Mutating a nanobody against Listeriaceae iron-regulated surface determinant protein A

The nanobody covered a patch of iron-regulated surface determinant protein A made of a strand near the N terminus, a neighboring strand bearing a tryptophan, and the loops around them. All structures and binding effects here were computed, and none was measured experimentally.

Target sequence: STLSDGIYTIPFVAKKANDDSNSSMQNYFNNPAWLKVKNGKKMVAMTVNDNKTVTALKTTLAGTLQDVKVVSEDKDANTRIVEFEVEDLNQPLAAHVNYEAPFNGSVYKGQADFRYVFDTAK

Starting nanobody sequence: EVQLLESGGGLVQAGDSLRLSCAASGRIGSGTILGWFRQAPGKEREFVAAIGGTTGTWYYADSVKGRFTISRDNAKNTVYLQMNSLKPEDTAIYYCAAKREKKGVKVNTPNSWKYWGQGTQVTVSS

Predicted complex (target, then binder):
Amino acid sequence: STLSDGIYTIPFVAKKANDDSNSSMQNYFNNPAWLKVKNGKKMVAMTVNDNKTVTALKTTLAGTLQDVKVVSEDKDANTRIVEFEVEDLNQPLAAHVNYEAPFNGSVYKGQADFRYVFDTAK
Amino acid sequence: EVQLLESGGGLVQAGDSLRLSCAASGRIGSGTILGWFRQAPGKEREFVAAIGGTTGTWYYADSVKGRFTISRDNAKNTVYLQMNSLKPEDTAIYYCAAKREKKGVKVNTPNSWKYWGQGTQVTVSS
């Protein structure tokens, strides 16, 4: 990494898992994300802007999907801030989401794979 | 051309709350980050919190996480800092600041911020 230790913003796009088209998951995250660099370790923080709908979020670390860390939650605003490590900002980051939505007096439950693609261009 | 004016500071006891306001005049575009810094006597100005453009993305310094909340009222061109569970170590002059978002430029250092308010004093007694 060429970035020194500090806090930055970093734009991103959510892409579908298996092609280069945008994922609708893009709409559930505020953009840009925050990036903290400390001793080469890169931590991304972002707001999930529909806390009720996005019930779980996982990102890949060392080849394994892991739950993101929840650093704050605001149930009144229906948001939470999550944090996860990114090993290489120049590579798409595989992610997994679980979601729930109301449907005909019941709850529709779903899941999807997608990728975060971070904008590291100067 | 962007002017920032803080208000809401004062003297309070430990455990109390205060809400700071920062009214902005002039153009604040979608790529503008608004934030709060503070400076205690004899110390360097330090980052407290920032809120990104129109998307409302937030970030807090570790020392205030969970106690302070930054928010923005776009209709009033105003950013707020709600400070709960105040401690004597929170005593400082609090500054509102603004900068354009730019990739690869640090947010948590005062030198990267272009526009500053005059500051409002917060004193927390034990």
């Amino acid at each position: 990494s060429t970035l020194s230790d500090g806090i930055y913003t970093i734009p991103f796009v959510a892409k579908k898992a298996n092609d280069d088209s945008n994922s609708s998951m893009q709409n559930y995250f505020n953009n840009p994300a925050w990036l903290k660099v400390k001793n080469g370790k890169k931590m991304v923080a972002m707001t999930v802007n529909d806390n009720k709908t996005v019930t779980a979020l996982k990102t890949t670390l060392a080849g394994t999907l892991q739950d993101v860390k929840v650093v704050s939650e605001d149930k009144d605003a229906n948001t939470r801030i999550v944090e996860f490590e990114v090993e290489d900002l120049n590579q798409p980051l595989a992610a997994h989401v679980n979601y729930e939505a109301p449907f005909n007096g019941s709850v529709y439950k779903g899941q999807a794979d997608f990728r975060y693609v971070f904008d590291t261009a100067k | 051309e962007v002017q920032l004016l803080e208000s809401g500071g004062g003297l309070v006891q430990a455990g109390d709350s205060l809400r700071l306001s920062c009214a902005a005049s002039g153009r604040i575009g979608s790529g503008t980050i608004l934030g709060w810094f503070r400076q205690a006597p004899g110390k360097e100005r330090e980052f407290v919190a920032a809120i990104g453009g129109t998307t409302g993305t937030w970030y807090y310094a570790d020392s205030v996480k969970g106690r302070f909340t930054i928010s923005r009222d776009n209709a009033k061109n105003t950013v707020y800092l709600q400070m709960n569970s105040l401690k004597p170590e929170d005593t400082a002059i609090y500054y509102c600041a603004a900068k354009r978002e730019k990739k690869g430029v640090k947010v948590n250092t005062p030198n990267s911020w272009k526009y500053w308010g005059q500051g409002t004093q917060v004193t927390v007694s034990s």

Numbering runs sequentially along each chain. Initially, the binder's CDR3 lay along target residues G6 to T9, its CDR2 covered target N30 to W34, and framework D62 formed a salt bridge with target K36. Each variant was made from, and compared with, the best design so far, called the template.

G104M, in CDR3, was predicted to bind better. The glycine had only grazed target L3 and Y8, whereas methionine settled against both, reached target I10 and T120, and made a backbone hydrogen bond with target A121. Burying a flexible nonpolar chain there probably outweighed the loss of binder K103's salt bridge to target D119. This variant became the template.

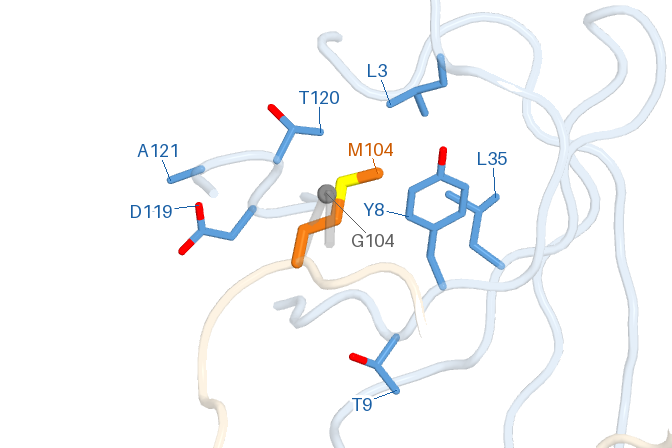
G104M near target L3, Y8, T120 and A121, with the old residue gray, the new one orange and target residues blue. Throughout, dashed lines are the polar contacts of just the one model drawn; the description keeps to bonds found in a majority of the models.

With T57G, in CDR2, computed binding went up. Threonine had rested on target W34 and hydrogen-bonded to it and to target T47, while glycine made only glancing contact. However, binder G56 took over the backbone bond to W34, and binder T55 moved against that residue. Removing the branched side chain may have let the loop settle more comfortably. The mutation was kept.

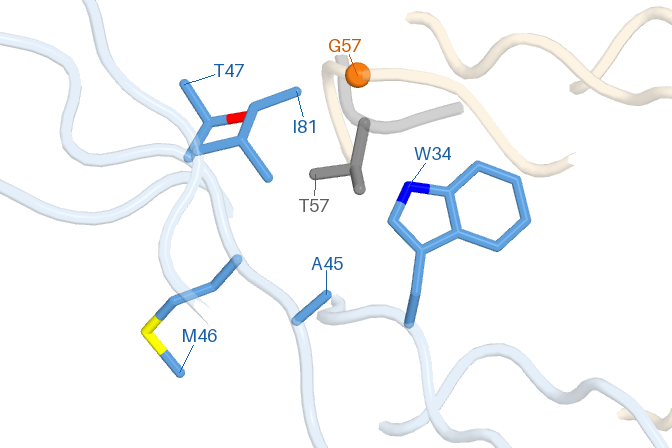
T57G beside target W34, T47 and I81.

V105I gave a poorer predicted binder. Both CDR3 residues paired with target T9 through the backbone, so the extra carbon added no contact of its own. Elsewhere, binder G56 lost its bond to target W34 and binder D62 its salt bridge, possibly reflecting a small shift in pose. The template stayed as it was.

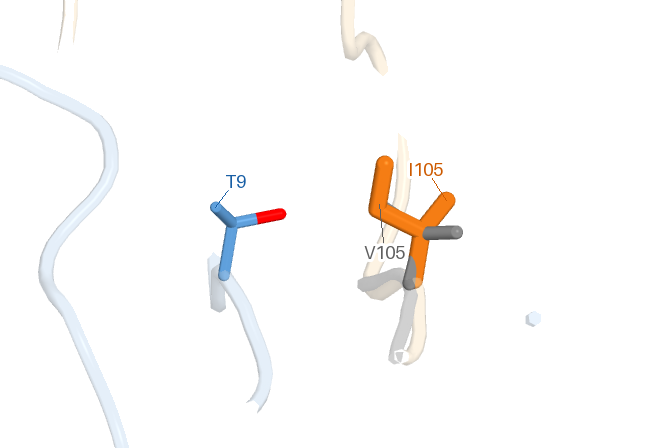
V105I next to target T9.

T54R+G56P+W58T+Y59N left predicted binding about the same. In CDR2, arginine leaned on target N31, proline gave up the backbone bond to target W34, and threonine lost the tryptophan's faint contacts. Asparagine still touched target I7 and W34 but no longer K36, and the binder's D62 salt bridge disappeared. Gains and losses may have offset each other, and the set was not adopted.

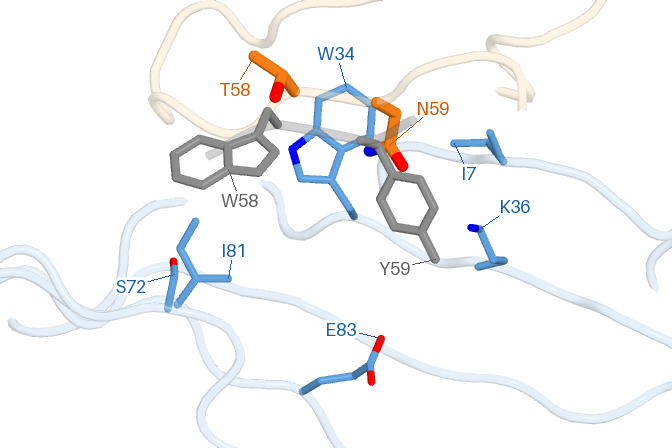
Y59N and W58T with target I7, W34, K36 and I81.

W58S+K103G+V105I+N108S was predicted to bind far better. Binder S108 preserved the asparagine's contacts with target G6 and I7 and added a backbone-to-backbone bond with I7. Binder G103 gave up the lysine's contacts with target T9 and K122, S58 replaced a tryptophan that had hardly engaged the target, and I105 still paired with target T9. Smaller side chains may have helped CDR3 lie against the strand, but no single mutation can be credited. All four entered the template, including V105I, which had been unfavorable alone.

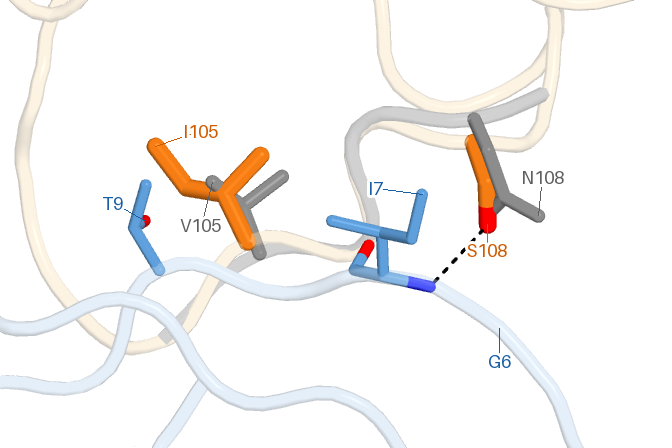
N108S and V105I along target G6, I7 and T9.

K106P made the nanobody much less likely to bind, by the model. The CDR3 lysine had hydrogen-bonded to target S4 and the backbone of target D5, and lain against target Y8. Proline retained only the Y8 contact. It has no donor for those bonds, and its ring may also have strained this extended segment. Lysine was retained.

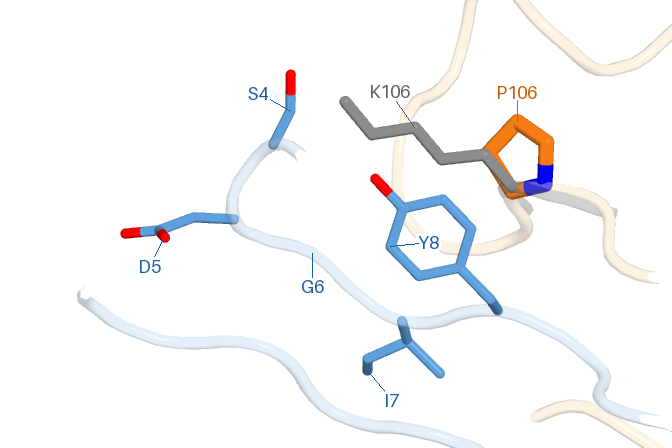
K106P beside target S4, D5 and Y8.

Computed binding went down with M104H. Histidine still met target Y8 and T120 and found a hydrogen bond to the backbone of target T9, but it lost methionine's contacts with target I10 and K122 and the backbone bond to A121. A rigid, polar ring apparently suited this largely nonpolar spot less well, so methionine stayed.

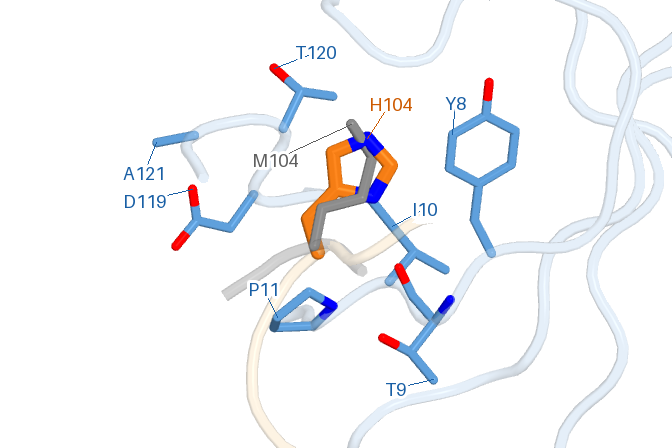
M104H among target Y8, T9, I10, T120 and A121.

I33L+T55D+I105G+S108P was a far poorer predicted binder. The model could not place it reliably on the target, so its new contacts are unknown. In the template, binder I33 had brushed target T9, T55 had bonded to target N30, and I105 and S108 had paired with target T9 and I7. A flexible glycine and a proline without a backbone NH could both have disrupted that pairing, though the cause was not isolated. The variant was discarded.

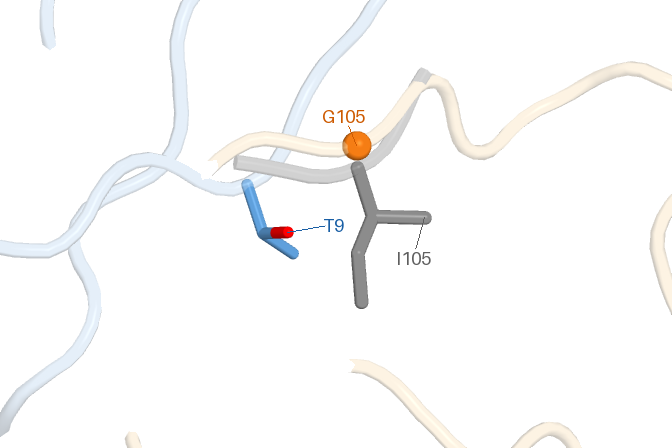
I105G beside target T9.

K114S was predicted to be advantageous. Neither residue at this CDR3 position made lasting contact with the target, so the contacts do not explain the gain. Serine was carried forward into the template.

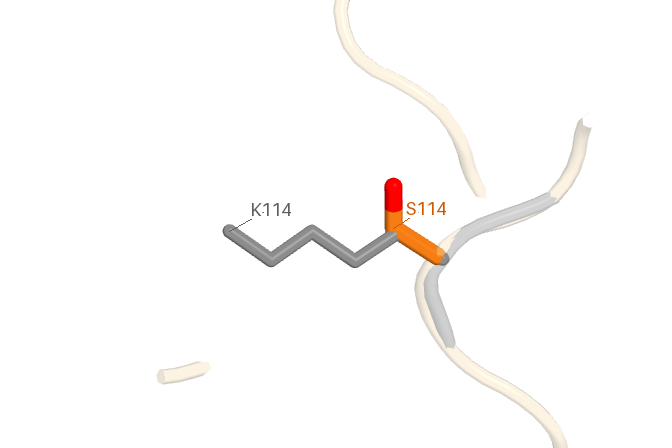
K114S, with no target residue close enough to be drawn.

G57S was predicted to be tolerated, with essentially no change. Serine added a hydrogen bond to target W34, which glycine had only skimmed, while binder T55 lost its bonds to target N30 and N31. This looked like an even trade, and it suggested that a small side chain fitted here although threonine had fared worse. The template kept glycine.

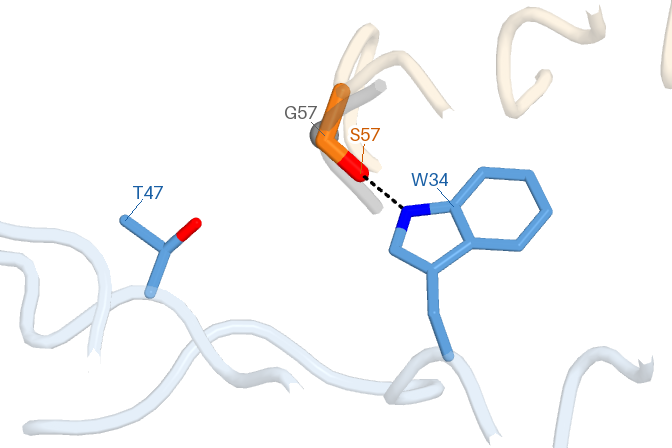
G57S near target W34 and T47.

K106P, tried again on the template now carrying S114, was once more predicted to bind far worse. The bonds to target S4 and D5 vanished as before, and both times binder S108 lost contact with target G6. The repeat strengthened the inference that lysine helped secure this end of the interface, and proline was again rejected.

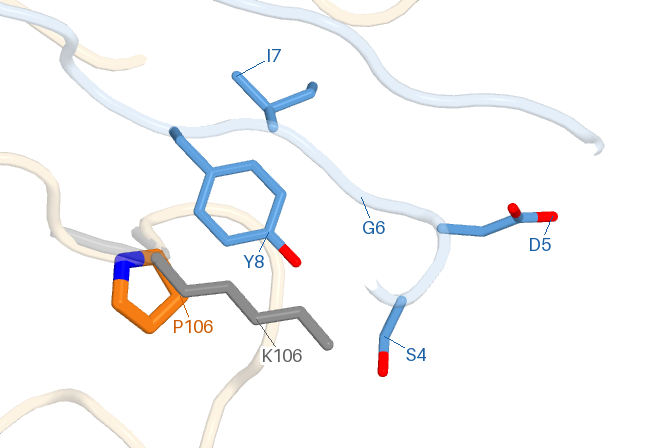
K106P with target S4, D5, G6 and Y8.

I105P was predicted to be severely damaging. Proline kept part of the backbone pairing with target T9 but lost the isoleucine's other hydrogen bond to it, as expected for a residue lacking an amide hydrogen. Next door, binder M104 lost its bond to target A121 and its contact with target K122, suggesting that the disturbance spread along the loop. Isoleucine remained.

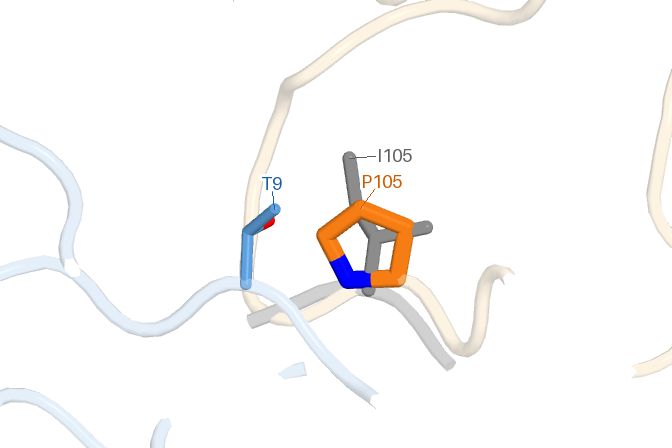
I105P opposite target T9.

G103I sharply lowered computed binding. Glycine had sat lightly by target T9, P11 and A121. Isoleucine reached target K122, but binder M104 lost its backbone bond to A121. That bond had been present with lysine at 103, so the trouble may have been isoleucine's branching close to the backbone more than size alone. The mutation was dropped.

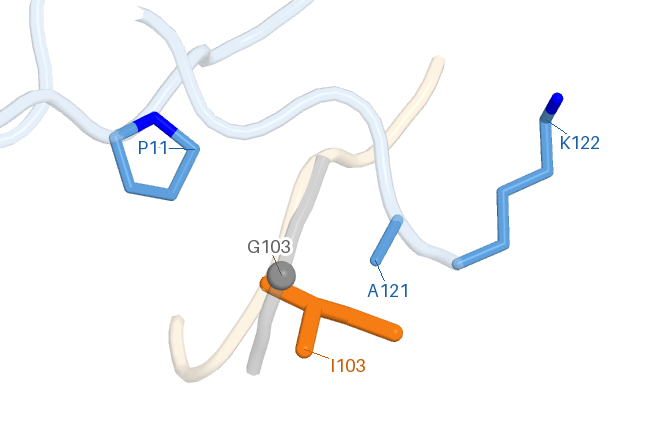
G103I near target P11, A121 and K122.

T55R was about as likely to bind as the template, by the model. Threonine had lain against target N30 and hydrogen-bonded to N30 and N31, whereas the longer arginine bonded to the backbone of target N27. This polar edge seemed to accept either arrangement, and the template was unchanged.

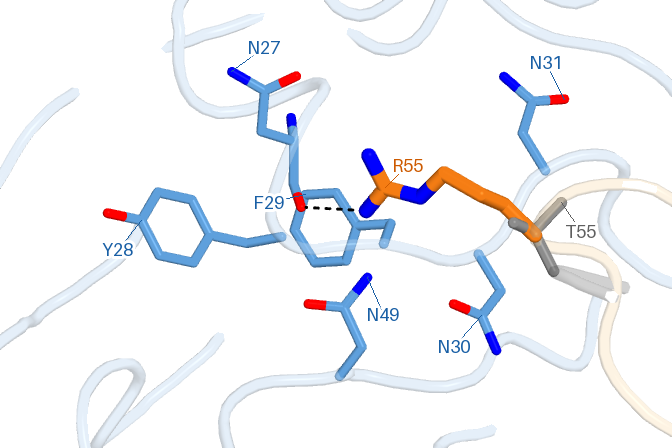
T55R by target N27, N30 and N31.

For G29L+G57S+M104I+K106E, computed binding fell steeply. Binder L29 stayed clear of the target, S57 bonded to target W34 as it had when tolerated alone, and I104 reproduced methionine's contacts. Binder E106 kept contact with target Y8 but lost the bonds to S4 and D5, and binder I105 and S108 each lost a backbone bond to the target strand. Glutamate is the likeliest culprit, since it cannot donate lysine's hydrogen bonds and brings negative charge near target D5, but it was not tested alone. None of these mutations was kept.

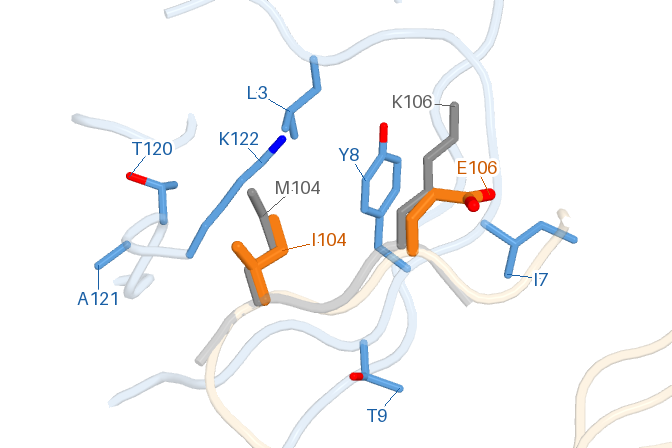
M104I and K106E with target L3, Y8, T120 and K122.

N111R made no appreciable difference to computed binding. Neither asparagine nor arginine at this CDR3 position engaged the target consistently, which fitted the neutral result, and asparagine stayed.

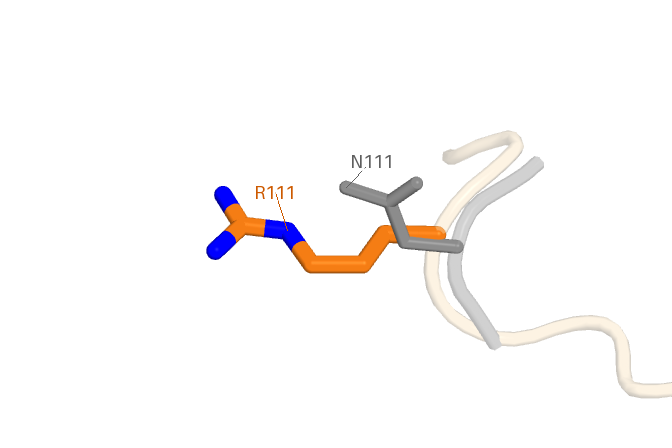
N111R, with no target residue near enough to be shown.

The best design overall carried T57G+W58S+K103G+G104M+V105I+N108S+K114S. It was predicted to bind far better than the starting nanobody, and its interface was modelled with confidence.

Final nanobody sequence: EVQLLESGGGLVQAGDSLRLSCAASGRIGSGTILGWFRQAPGKEREFVAAIGGTTGGSYYADSVKGRFTISRDNAKNTVYLQMNSLKPEDTAIYYCAAKREKGMIKVSTPNSWSYWGQGTQVTVSS

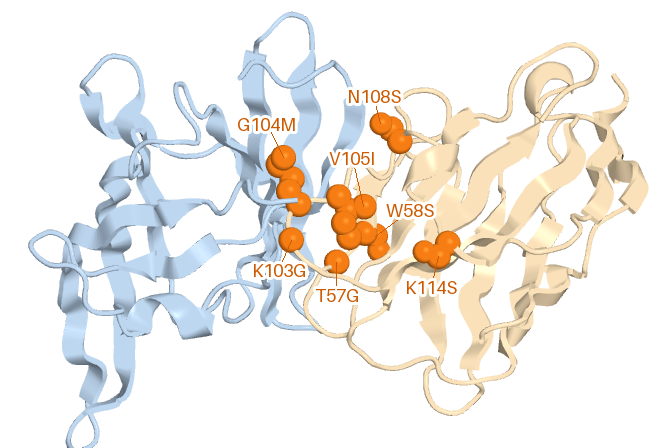
The final complex, with the target pale blue, the binder pale orange and side chains that differ from the start as orange spheres.

For this target, the predictions favor a CDR3 that pairs backbone to backbone with target I7 and T9, through binder I105, V107 and S108. They favor a flexible nonpolar side chain such as methionine at binder 104, filling the space among target L3, Y8, I10 and T120, and lysine at 106 to donate hydrogen bonds to target S4 and D5. Glycine at 103 and glycine or serine at 57 suited the fit. In the final model, binder F47, A50, Y59 and V107 together supplied nonpolar cover for target I7 and W34, and binder D62 paired with target K36, while positions 55 and 111 had tolerated arginine. The predictions argue against proline at 105 or 106, isoleucine at 103, histidine at 104 and, less certainly, an acidic residue at 106.